# Fitting an antibody Fv to 3-dehydroquinate dehydratase

A protein surface that mixes greasy side chains, positive charges and exposed backbone poses a difficult chemical problem. A binder has to cover the nonpolar groups while replacing the hydrogen bonds that the polar ones would otherwise make with water. The site considered here, on 3-dehydroquinate dehydratase from Enterobacterales, presented that mixture across strands, loops and a helix.

Target sequence: MRMPAGVKVIMSNHDFHKTPAQEDIIYRLRRMQDLGADLPKIAVMPQSPQDVLTLLAATLTMKEKYATRPLITMSMANPWR

Starting Fv: VH: QVQLVQSGAEVKKPGSSVKVSCKASGGSISNLIISWVRQAPGQGLEWMGWIFPKNDVTNYAQKFQGRVIITADESSNTAYMELNSLKSEDTAVYYCAKLIFPGTRGGGDDEDEDENIWGQGTMVTVSS VL: DIVLTQTPLSLPVSLGDQASISCRSSQSVVDFDGDSMLHWYLQKPGQSPKLLIYKASNRYSGVPDRFSGSGSGTDFTLKISRVEAEDLGVYFCSQDDGDLAVTFGAGTKLELK

Modelled complex:
């Protein structure tokens, strides 16, 4: 179905248990972009502070090399607590 | 199958707080996303927030941000919702429920994606 | 924020009628597989809501096949092919949004004429 002008398609992927590898995060974001999402979004659960860095590195690579639209990446917890 | 059993009805004065409990049986709450939803008499459903107990992660509806505190105690298998600074318009039935679909590929619990579970509701009446 | 608009707000029927309830969302939200995150619940008087349809068109376990959901994007429909007395109550649509929050429609009361 074709969406009316001004309506955004949000596509979300979540992992409540872990943070995937950087390459997998980029794959999921690229797939969402390729499927036509106006706002690809991923939210993942960190198990360590390193997992937050993994998400940020994936986000940077996605933005620099592949993104053609805005995206949201989210680490769902504060692992420093 | 997991069941959610809530604490009993409460009558409160304006300005006070209420804390409603939601105890799971038949399974652990640790990997469940437990939402709180309220319904004023004759009105619709209003989502308040959720907790993921395993990682103590919460998400609150903007309307309730600053007034609601959702917690969980994994050792007692119980989630809690505390609503502060009560007003008469907070009179409602309060439900705990598992209703968020994780929507995950490569993560999440597919069995939990299919389950929908509601507590029996807790009536909270706020009156002078 | 996502707004769900249900129509009609009240739907008087006779038993055996076909019933159709609409839900329109202000935004389209889909999961990674492209499935809409739009769900339908029935709440009977004095009871907790019960899930009927998840992700627009999937019947939940134990839900009779006279219930069907359809739609995509922002426009969704719940149909009951032949209304029975046990179907009376208030129907809500809900949508999980991209921030893992939930929005409910205002409800549609299915009641006897």
């Amino acid at each position: 179905m074709r969406m009316p002008a001004g309506v955004k398609v949000i596509m979300s992927n979540h992992d409540f248990h872990k943070t995937p590898a950087q390459e997998d995060i980029i794959y999921r974001l690229r797939r969402m972009q390729d499927l036509g999402a106006d706002l690809p979004k991923i939210a993942v659960m960190p198990q360590s502070p390193q997992d937050v860095l993994t998400l940020l590195a994936a986000t940077l690579t996605m933005k620099e090399k592949y993104a053609t639209r805005p995206l949201i990446t989210m680490s769902m917890a504060n692992p420093w607590r | 199958q997991v069941q959610l059993v809530q604490s009993g009805a409460e009558v409160k004065k304006p300005g006070s707080s209420v804390k409603v409990s939601c105890k799971a049986s038949g399974g652990s709450i640790s990997n469940l996303i437990i939402s709180w939803v309220r319904q004023a008499p004759g009105q619709g459903l209003e989502w308040m927030g959720w907790i993921f107990p395993k990682n103590d992660v919460t998400n609150y509806a903007q309307k309730f941000q600053g007034r609601v505190i959702i917690t969980a105690d994994e050792s007692s298998n119980t989630a809690y919702m505390e609503l502060n600074s009560l007003k008469s318009e907070d009179t409602a039935v309060y439900y705990c429920a598992k209703l968020i679909f994780p929507g995950t590929r490569g993560g999440g619990d597919d069995e939990d994606e299919d389950e929908n579970i509601w507590g029996q509701g807790t009536m909270v009446t706020v009156s002078s | 924020d996502i707004v769900l608009t249900q129509t009609p707000l009240s739907l008087p029927v006779s038993l055996g009628d076909q019933a159709s309830i609409s839900c329109r969302s202000s935004q389209s939200v889909v999961d990674f597989d492209g499935d809409s995150m739009l769900h339908w619940y029935l709440q009977k008087p004095g009871q907790s809501p019960k899930l009927l349809i998840y992700k627009a068109s999937n019947r939940y376990s134990g839900v009779p096949d006279r219930f069907s959901g359809s739609g995509s994007g922002t426009d969704f429909t719940l149909k009951i092919s032949r209304v029975e007395a046990e179907d009376l109550g208030v129907y809500f649509c809900s949508q999980d949004d991209g921030d893992l929050a939930v929005t409910f429609g205002a409800g549609t009361k299915l009641e006897l004429k």

All structures and outcomes below are model predictions, and experiments might tell a different story. Residues are numbered sequentially along each chain, not by an antibody scheme. Binder residues carry the prefix VH or VL, and residues without a prefix belong to the target.

In the starting model, CDR-L1 ran alongside the target's K8 to S12 segment, pairing backbone with backbone. CDR-L3 met K41, and the VH loops gathered around F16, H17 and M45. Each round introduced mutations into the current lead, initially this starting Fv, and compared the variant with it.

## Round 1: VH W50D/D56N

Both mutations fell in CDR-H2, where VH W50 grazed F16 and VH D56 made only marginal contact with R81.

The variant ranked lower, and the starting Fv remained the lead. No reliable pose emerged, so the new contacts could not be read. Exchanging a large aromatic ring for a carboxylate may have disturbed the loop's support or the surroundings of F16, but the two mutations could not be judged separately.

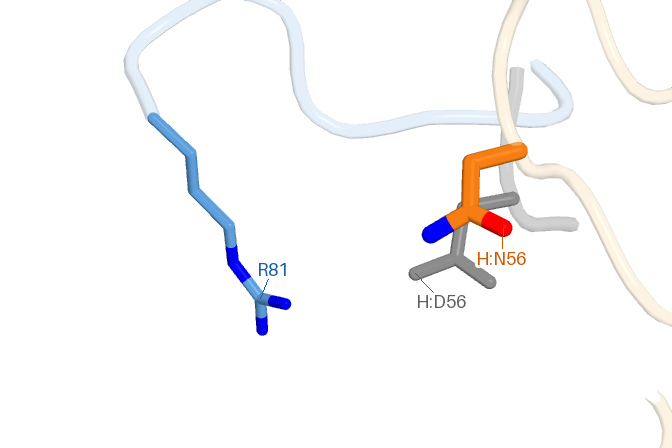
VH D56N is shown near target R81, with the old side chain gray, the new one orange and the target blue, as in all close-ups. These views use one predicted model apiece and draw its polar contacts as dashes; the text counts only contacts that most of the models share.

## Round 2: VH G107R/VL V29H

VH G107, in CDR-H3, lay at the fringe of D15 and K18. VL V29, in CDR-L1, packed against I10.

Computed binding went up, and both mutations were carried forward. VH R107 formed a salt bridge with D24 and lay against Y27 and R28, although this put it near the like charge of R28. VL H29 kept the I10 contact and added a hydrogen bond to S12. Each offered a polar interaction that its predecessor's side chain could not, and either might have accounted for the gain.

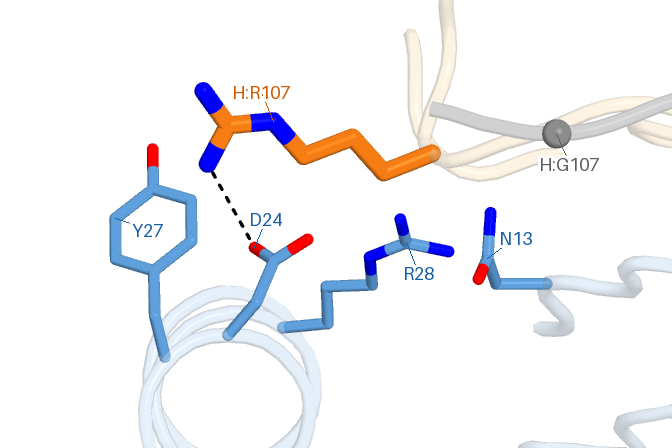
VH G107R is shown with target N13, D24, Y27 and R28, the old binder laid onto the new pose.

## Round 3: VH N31T/VL F32D

VH N31, in CDR-H1, rested on H17. VL F32 paired its backbone with S12 and set its ring among N13, R28, R31 and M32.

This pair was predicted to bind more weakly and was dropped. The model could not place the variant with confidence. An aspartate might seem a natural partner for two arginines, but it would cover little of their hydrocarbon stems or of M32. That loss was a plausible cause, though VH N31T may also have contributed.

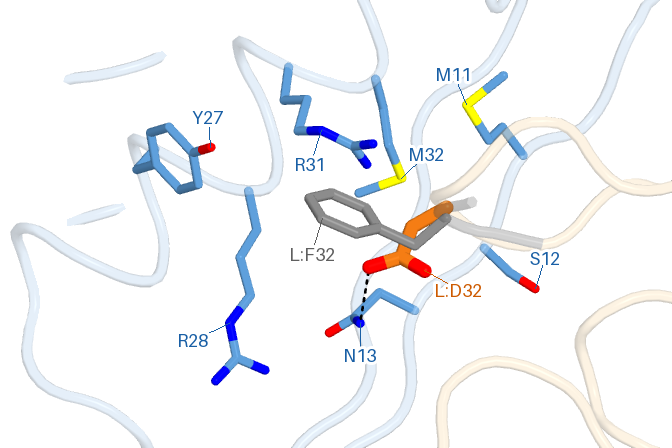
VL F32D is shown with target M11, S12, N13, Y27, R28, R31 and M32.

## Round 4: VL V30L

VL V30 sat in the middle of the paired CDR-L1 segment, with backbone hydrogen bonds to I10 and S12 and its side chain on M11.

Computed binding rose sharply, and the variant became the current lead. Leucine preserved the backbone pairing and reached V9 as well as M11. Elsewhere, VH N55 gained a hydrogen bond to the F16 backbone, while VH F52 and VH V57 lost contact with M45 and M76, respectively. As the only mutation, VL V30L earned the credit. Leucine branches one carbon farther from the backbone than valine, which probably let it fill this nonpolar patch better.

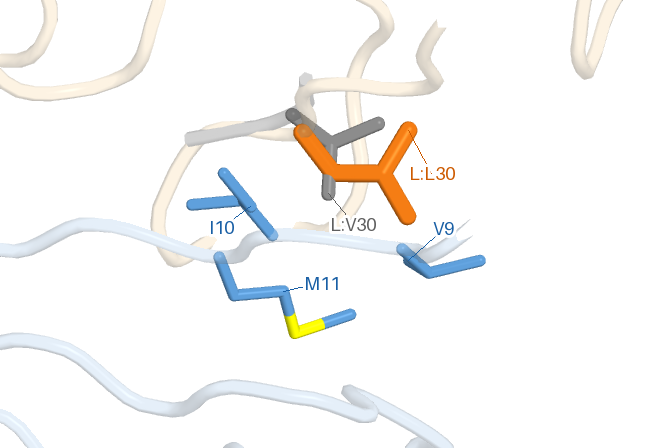
VL V30L is shown with target V9, I10 and M11.

## Round 5: VH T104G/VL L30V

VH T104, in CDR-H3, packed on F16 and paired with its backbone. VL L30 covered V9 and M11.

The variant ranked far lower and was discarded. VH G104 only brushed N13, H14 and R28, and other VH contacts with F16 and H17 disappeared. VL V30 touched M1 and M11 but not V9. Round 4 suggested that the return to valine was costly in itself, and glycine may have added to the cost by loosening CDR-H3.

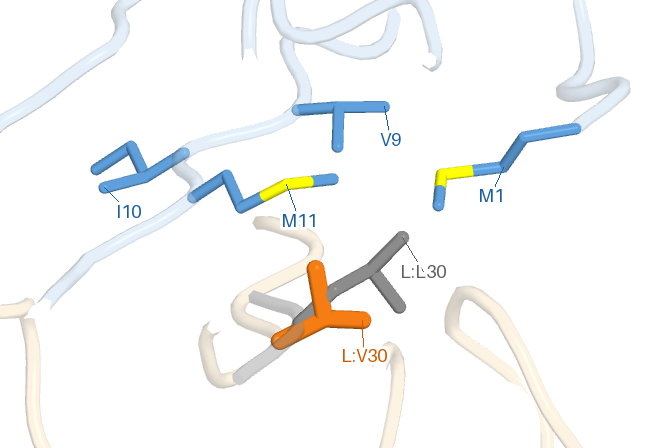
VL L30V is shown with target M1, V9, I10 and M11.

## Round 6: VL L30F/D99W

Aromatic rings replaced VL L30, on V9 and M11, and VL D99, which formed a salt bridge from CDR-L3 to K41.

Predicted binding was much weaker, so the lead stood. VL F30 touched M1, V9 and M11, and VL W99 spread over K41, A43, I72 and M74. However, the salt bridge was gone, as was the hydrogen bond from the VL G98 backbone to K41. Covering a lysine while removing its polar partners may have outweighed the extra packing, or phenylalanine may have fitted poorly.

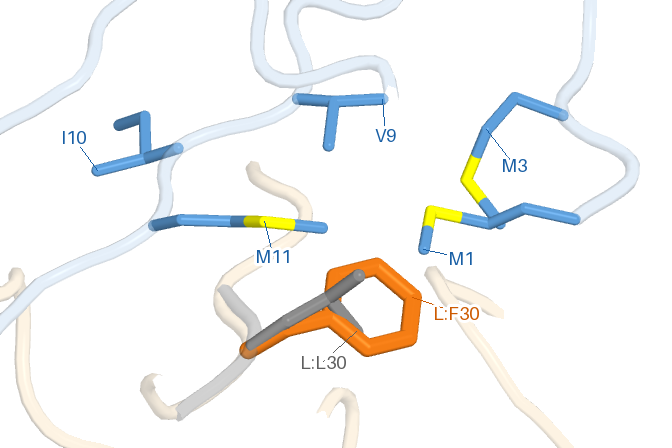
VL L30F is shown with target M1, M3, V9, I10 and M11.

## Round 7: VL F32L/G98D

VL F32 lay among N13, R28, R31 and M32, with backbone hydrogen bonds to S12 and R31. VL G98 used its backbone to bond with H14 and K41.

The double mutant was predicted to bind more tightly and took over as lead. VL L32 kept the same packing partners and the R31 bond, though it lost the pairing with S12. An aromatic ring therefore appeared unnecessary there. VL D98 retained its backbone bonds, touched I10 and added a salt bridge to K41. This round could not apportion the gain between them.

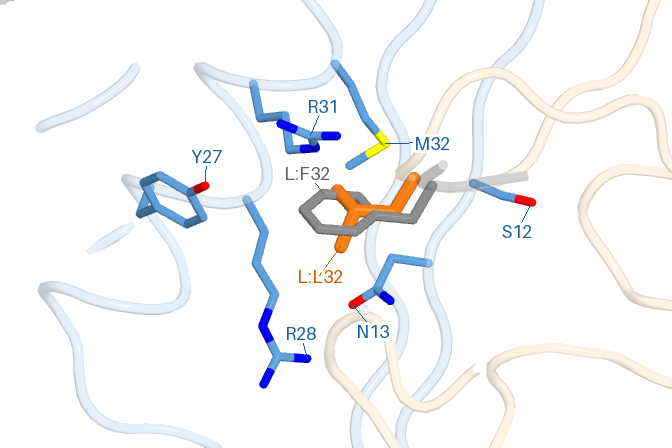
VL F32L is shown with target S12, N13, Y27, R28, R31 and M32.

## Round 8: VL M37R

VL M37, in CDR-L1, had no persistent contact with the target.

With arginine in its place, computed binding went up, and the mutation was kept. VL R37 hydrogen-bonded to both the side chain and the backbone of S12. CDR-H3 also adjusted: VH G103 gained backbone bonds to N13 and H14, while VH T104 lost its backbone pairing with F16. A long hydrogen-bond donor apparently reached polar groups that methionine could not satisfy, even on a target rich in positive charge.

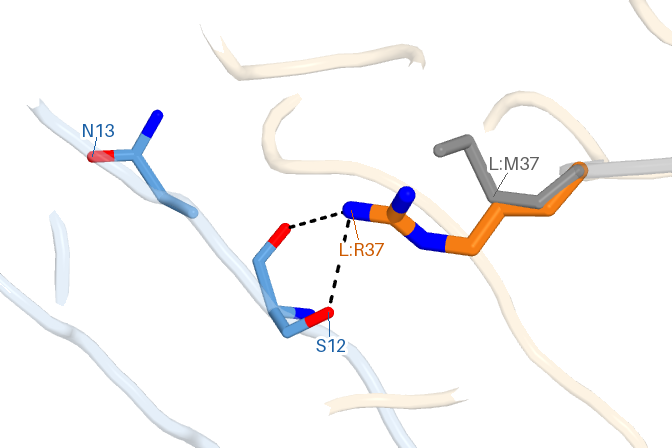
VL M37R is shown with target S12 and N13.

## Round 9: VH F52L/VL G34W

VH F52 packed against F16, whereas VL G34, in CDR-L1, scarcely reached M11 and L35.

The variant ranked far lower and was set aside. VH L52 still touched F16, and VL W34 lay on V9, M11 and L35, so the contacts did not explain the drop. The loop may have needed glycine's conformational freedom, or leucine may have matched F16 less well than a ring did.

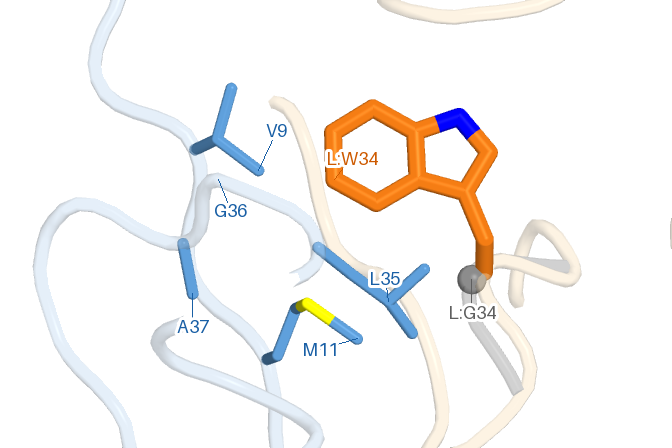
VL G34W is shown with target V9, M11, L35, G36 and A37.

## Round 10: VL D98G

This mutation restored the original glycine. VL D98 had packed on I10 and K41, formed a salt bridge with K41, and bonded through its backbone to H14 and K41.

Computed binding was essentially unchanged, and the lead kept its aspartate. Glycine gave up the packing and salt bridge but preserved the backbone bonds, while VH F52 and VH V57 picked up M45. The carboxylate thus seemed dispensable in this background. That hinted at VL F32L as the source of the round 7 gain, without establishing it.

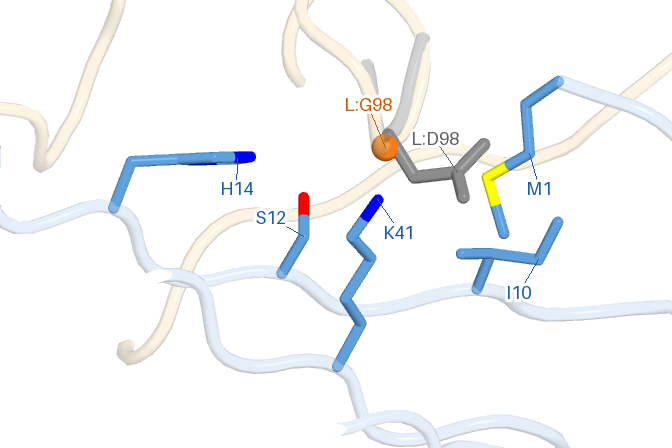
VL D98G is shown with target M1, I10, S12, H14 and K41.

## Round 11: VL D98A

Alanine next replaced VL D98, with its side-chain contacts to I10 and K41 and its backbone bonds to H14 and K41.

Computed binding fell steeply, and the aspartate stayed. VL A98 retained only the backbone bond to K41. Loss of charge was an insufficient explanation, because glycine had been tolerated. Aspartate and glycine had both kept the H14 bond, and both adopt certain turn conformations more readily than alanine, so backbone geometry was the likelier cause.

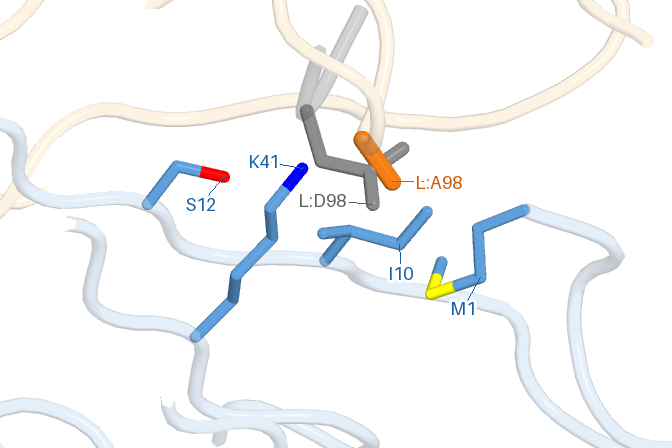
VL D98A is shown with target M1, I10, S12 and K41.

## Round 12: VH G103A/VL D31R

VH G103 made backbone hydrogen bonds to N13 and H14. VL D31 lay at the edge of M11 and S12.

The pair ranked far lower and was not retained. It yielded no trustworthy pose. A methyl group could have crowded the close approach of CDR-H3, or the charge reversal could have repelled the target's arginines, but neither possibility was tested alone.

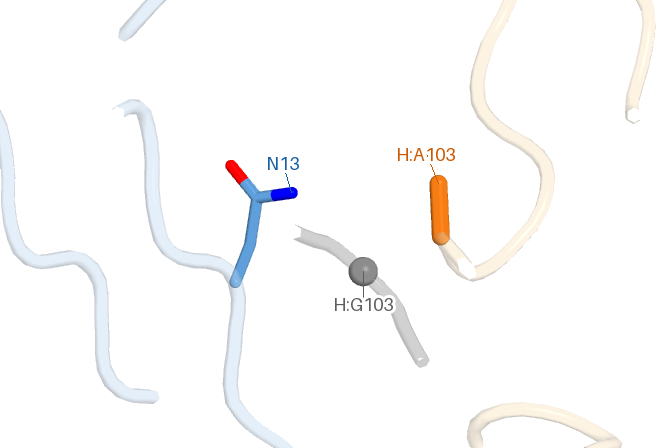
VH G103A is shown near target N13, the variant laid onto the earlier design's pose.

## Round 13: VL L30I/D33N

In the current lead, VL L30 touched M1, V9 and M11, and VL D33 formed a salt bridge with R31.

These conservative mutations were predicted to bind much more weakly, leaving the lead unchanged. VL I30 kept the backbone pairing but packed only on M11, and VL N33 reduced the salt bridge to a neutral hydrogen bond. Isoleucine, like valine, branches close to the backbone and missed V9. Its shape, the lost charge or both probably mattered.

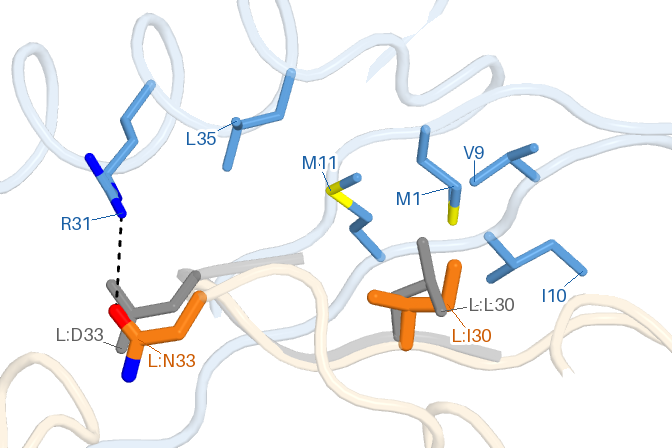
VL L30I/D33N is shown with target M1, V9, I10, M11, R31 and L35.

## Round 14: VL D99N

An amide replaced the carboxylate of VL D99, which had formed a salt bridge with K41.

The variant ranked about level with the lead and was not adopted. VL N99 hydrogen-bonded to K41. With VL D98 still supplying a negative charge nearby, a neutral polar partner apparently sufficed.

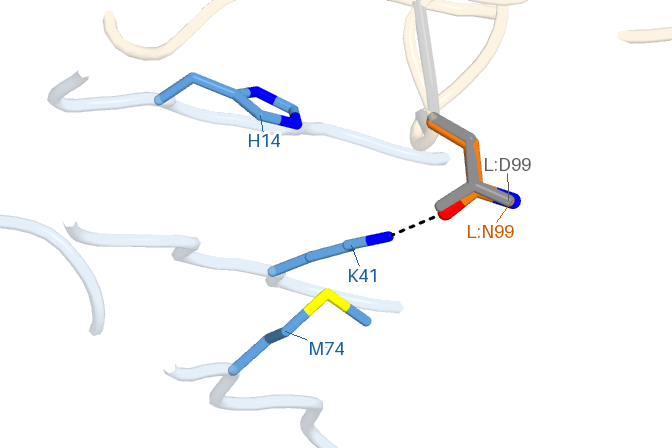
VL D99N is shown with target H14, K41 and M74.

## Round 15: VL H29T/L30M

VL H29 rested on I10. Its neighbour VL L30 covered M1, V9 and M11 and paired with the backbone of I10 and S12.

Computed binding went down, and neither mutation was kept. VL T29 still touched I10. VL M30 reached M1, M11 and L35 but lost V9 and the S12 pairing. The salt bridge from VL D33 to R31 and the bond from VL R37 to the S12 side chain also vanished, while new contacts formed at K8, I10 and the S12 backbone. The loop seemed to have shifted, which either mutation could have caused.

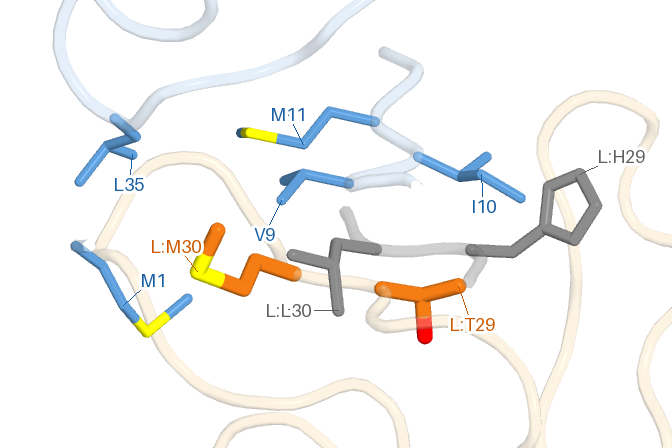
VL H29T/L30M is shown with target M1, V9, I10, M11 and L35.

## The resulting design

The best design was the lead from round 8, carrying VH G107R and VL V29H/V30L/F32L/M37R/G98D. It ranked far higher than the starting Fv, and its interface was modelled with confidence. The VH R107 contacts and the VL H29 hydrogen bond seen in round 2 were no longer evident.

Final Fv: VH: QVQLVQSGAEVKKPGSSVKVSCKASGGSISNLIISWVRQAPGQGLEWMGWIFPKNDVTNYAQKFQGRVIITADESSNTAYMELNSLKSEDTAVYYCAKLIFPGTRGRGDDEDEDENIWGQGTMVTVSS VL: DIVLTQTPLSLPVSLGDQASISCRSSQSHLDLDGDSRLHWYLQKPGQSPKLLIYKASNRYSGVPDRFSGSGSGTDFTLKISRVEAEDLGVYFCSQDDDDLAVTFGAGTKLELK

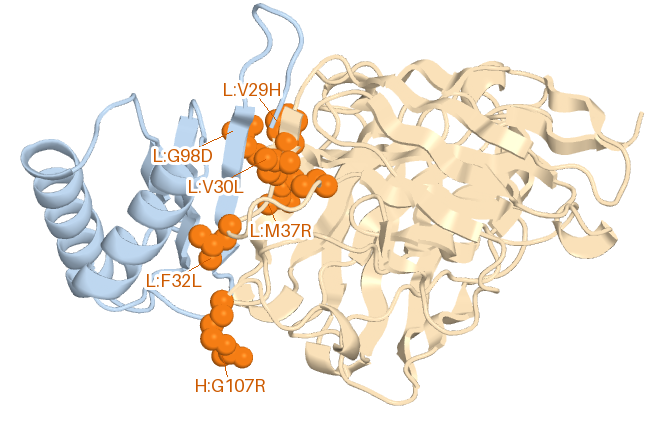
The whole final complex is shown with the target pale blue, the binder pale orange and the side chains that differ from the start as orange spheres.

## What this target wants from a binder

The predictions favored a CDR-L1 paired with the backbone of I10 and S12, with leucine at VL 30 covering V9 and M11. Arginine at VL 37 supplied hydrogen bonds to S12, and these two choices had the clearest individual support. The best design also placed a nonpolar side chain at VL 32 against R28, R31 and M32, and an aspartate at VL 33 opposite R31.

Near H14 and K41, the models favored aspartate or glycine at VL 98 and aspartate or asparagine at VL 99. On the VH side, the lead kept VH G103 close to N13 and H14, and surrounded F16 with VH I33, VH W50, VH F52 and VH T104.

The predictions argued most directly against valine at VL 30 and alanine at VL 98. Evidence from paired mutations also counselled caution with tryptophan at VL 34 or VL 99, aspartate at VL 32 or VH 50, and changes at VH 103 or VH 104. Side-chain shape and satisfied hydrogen bonds appeared to be better guides than added bulk.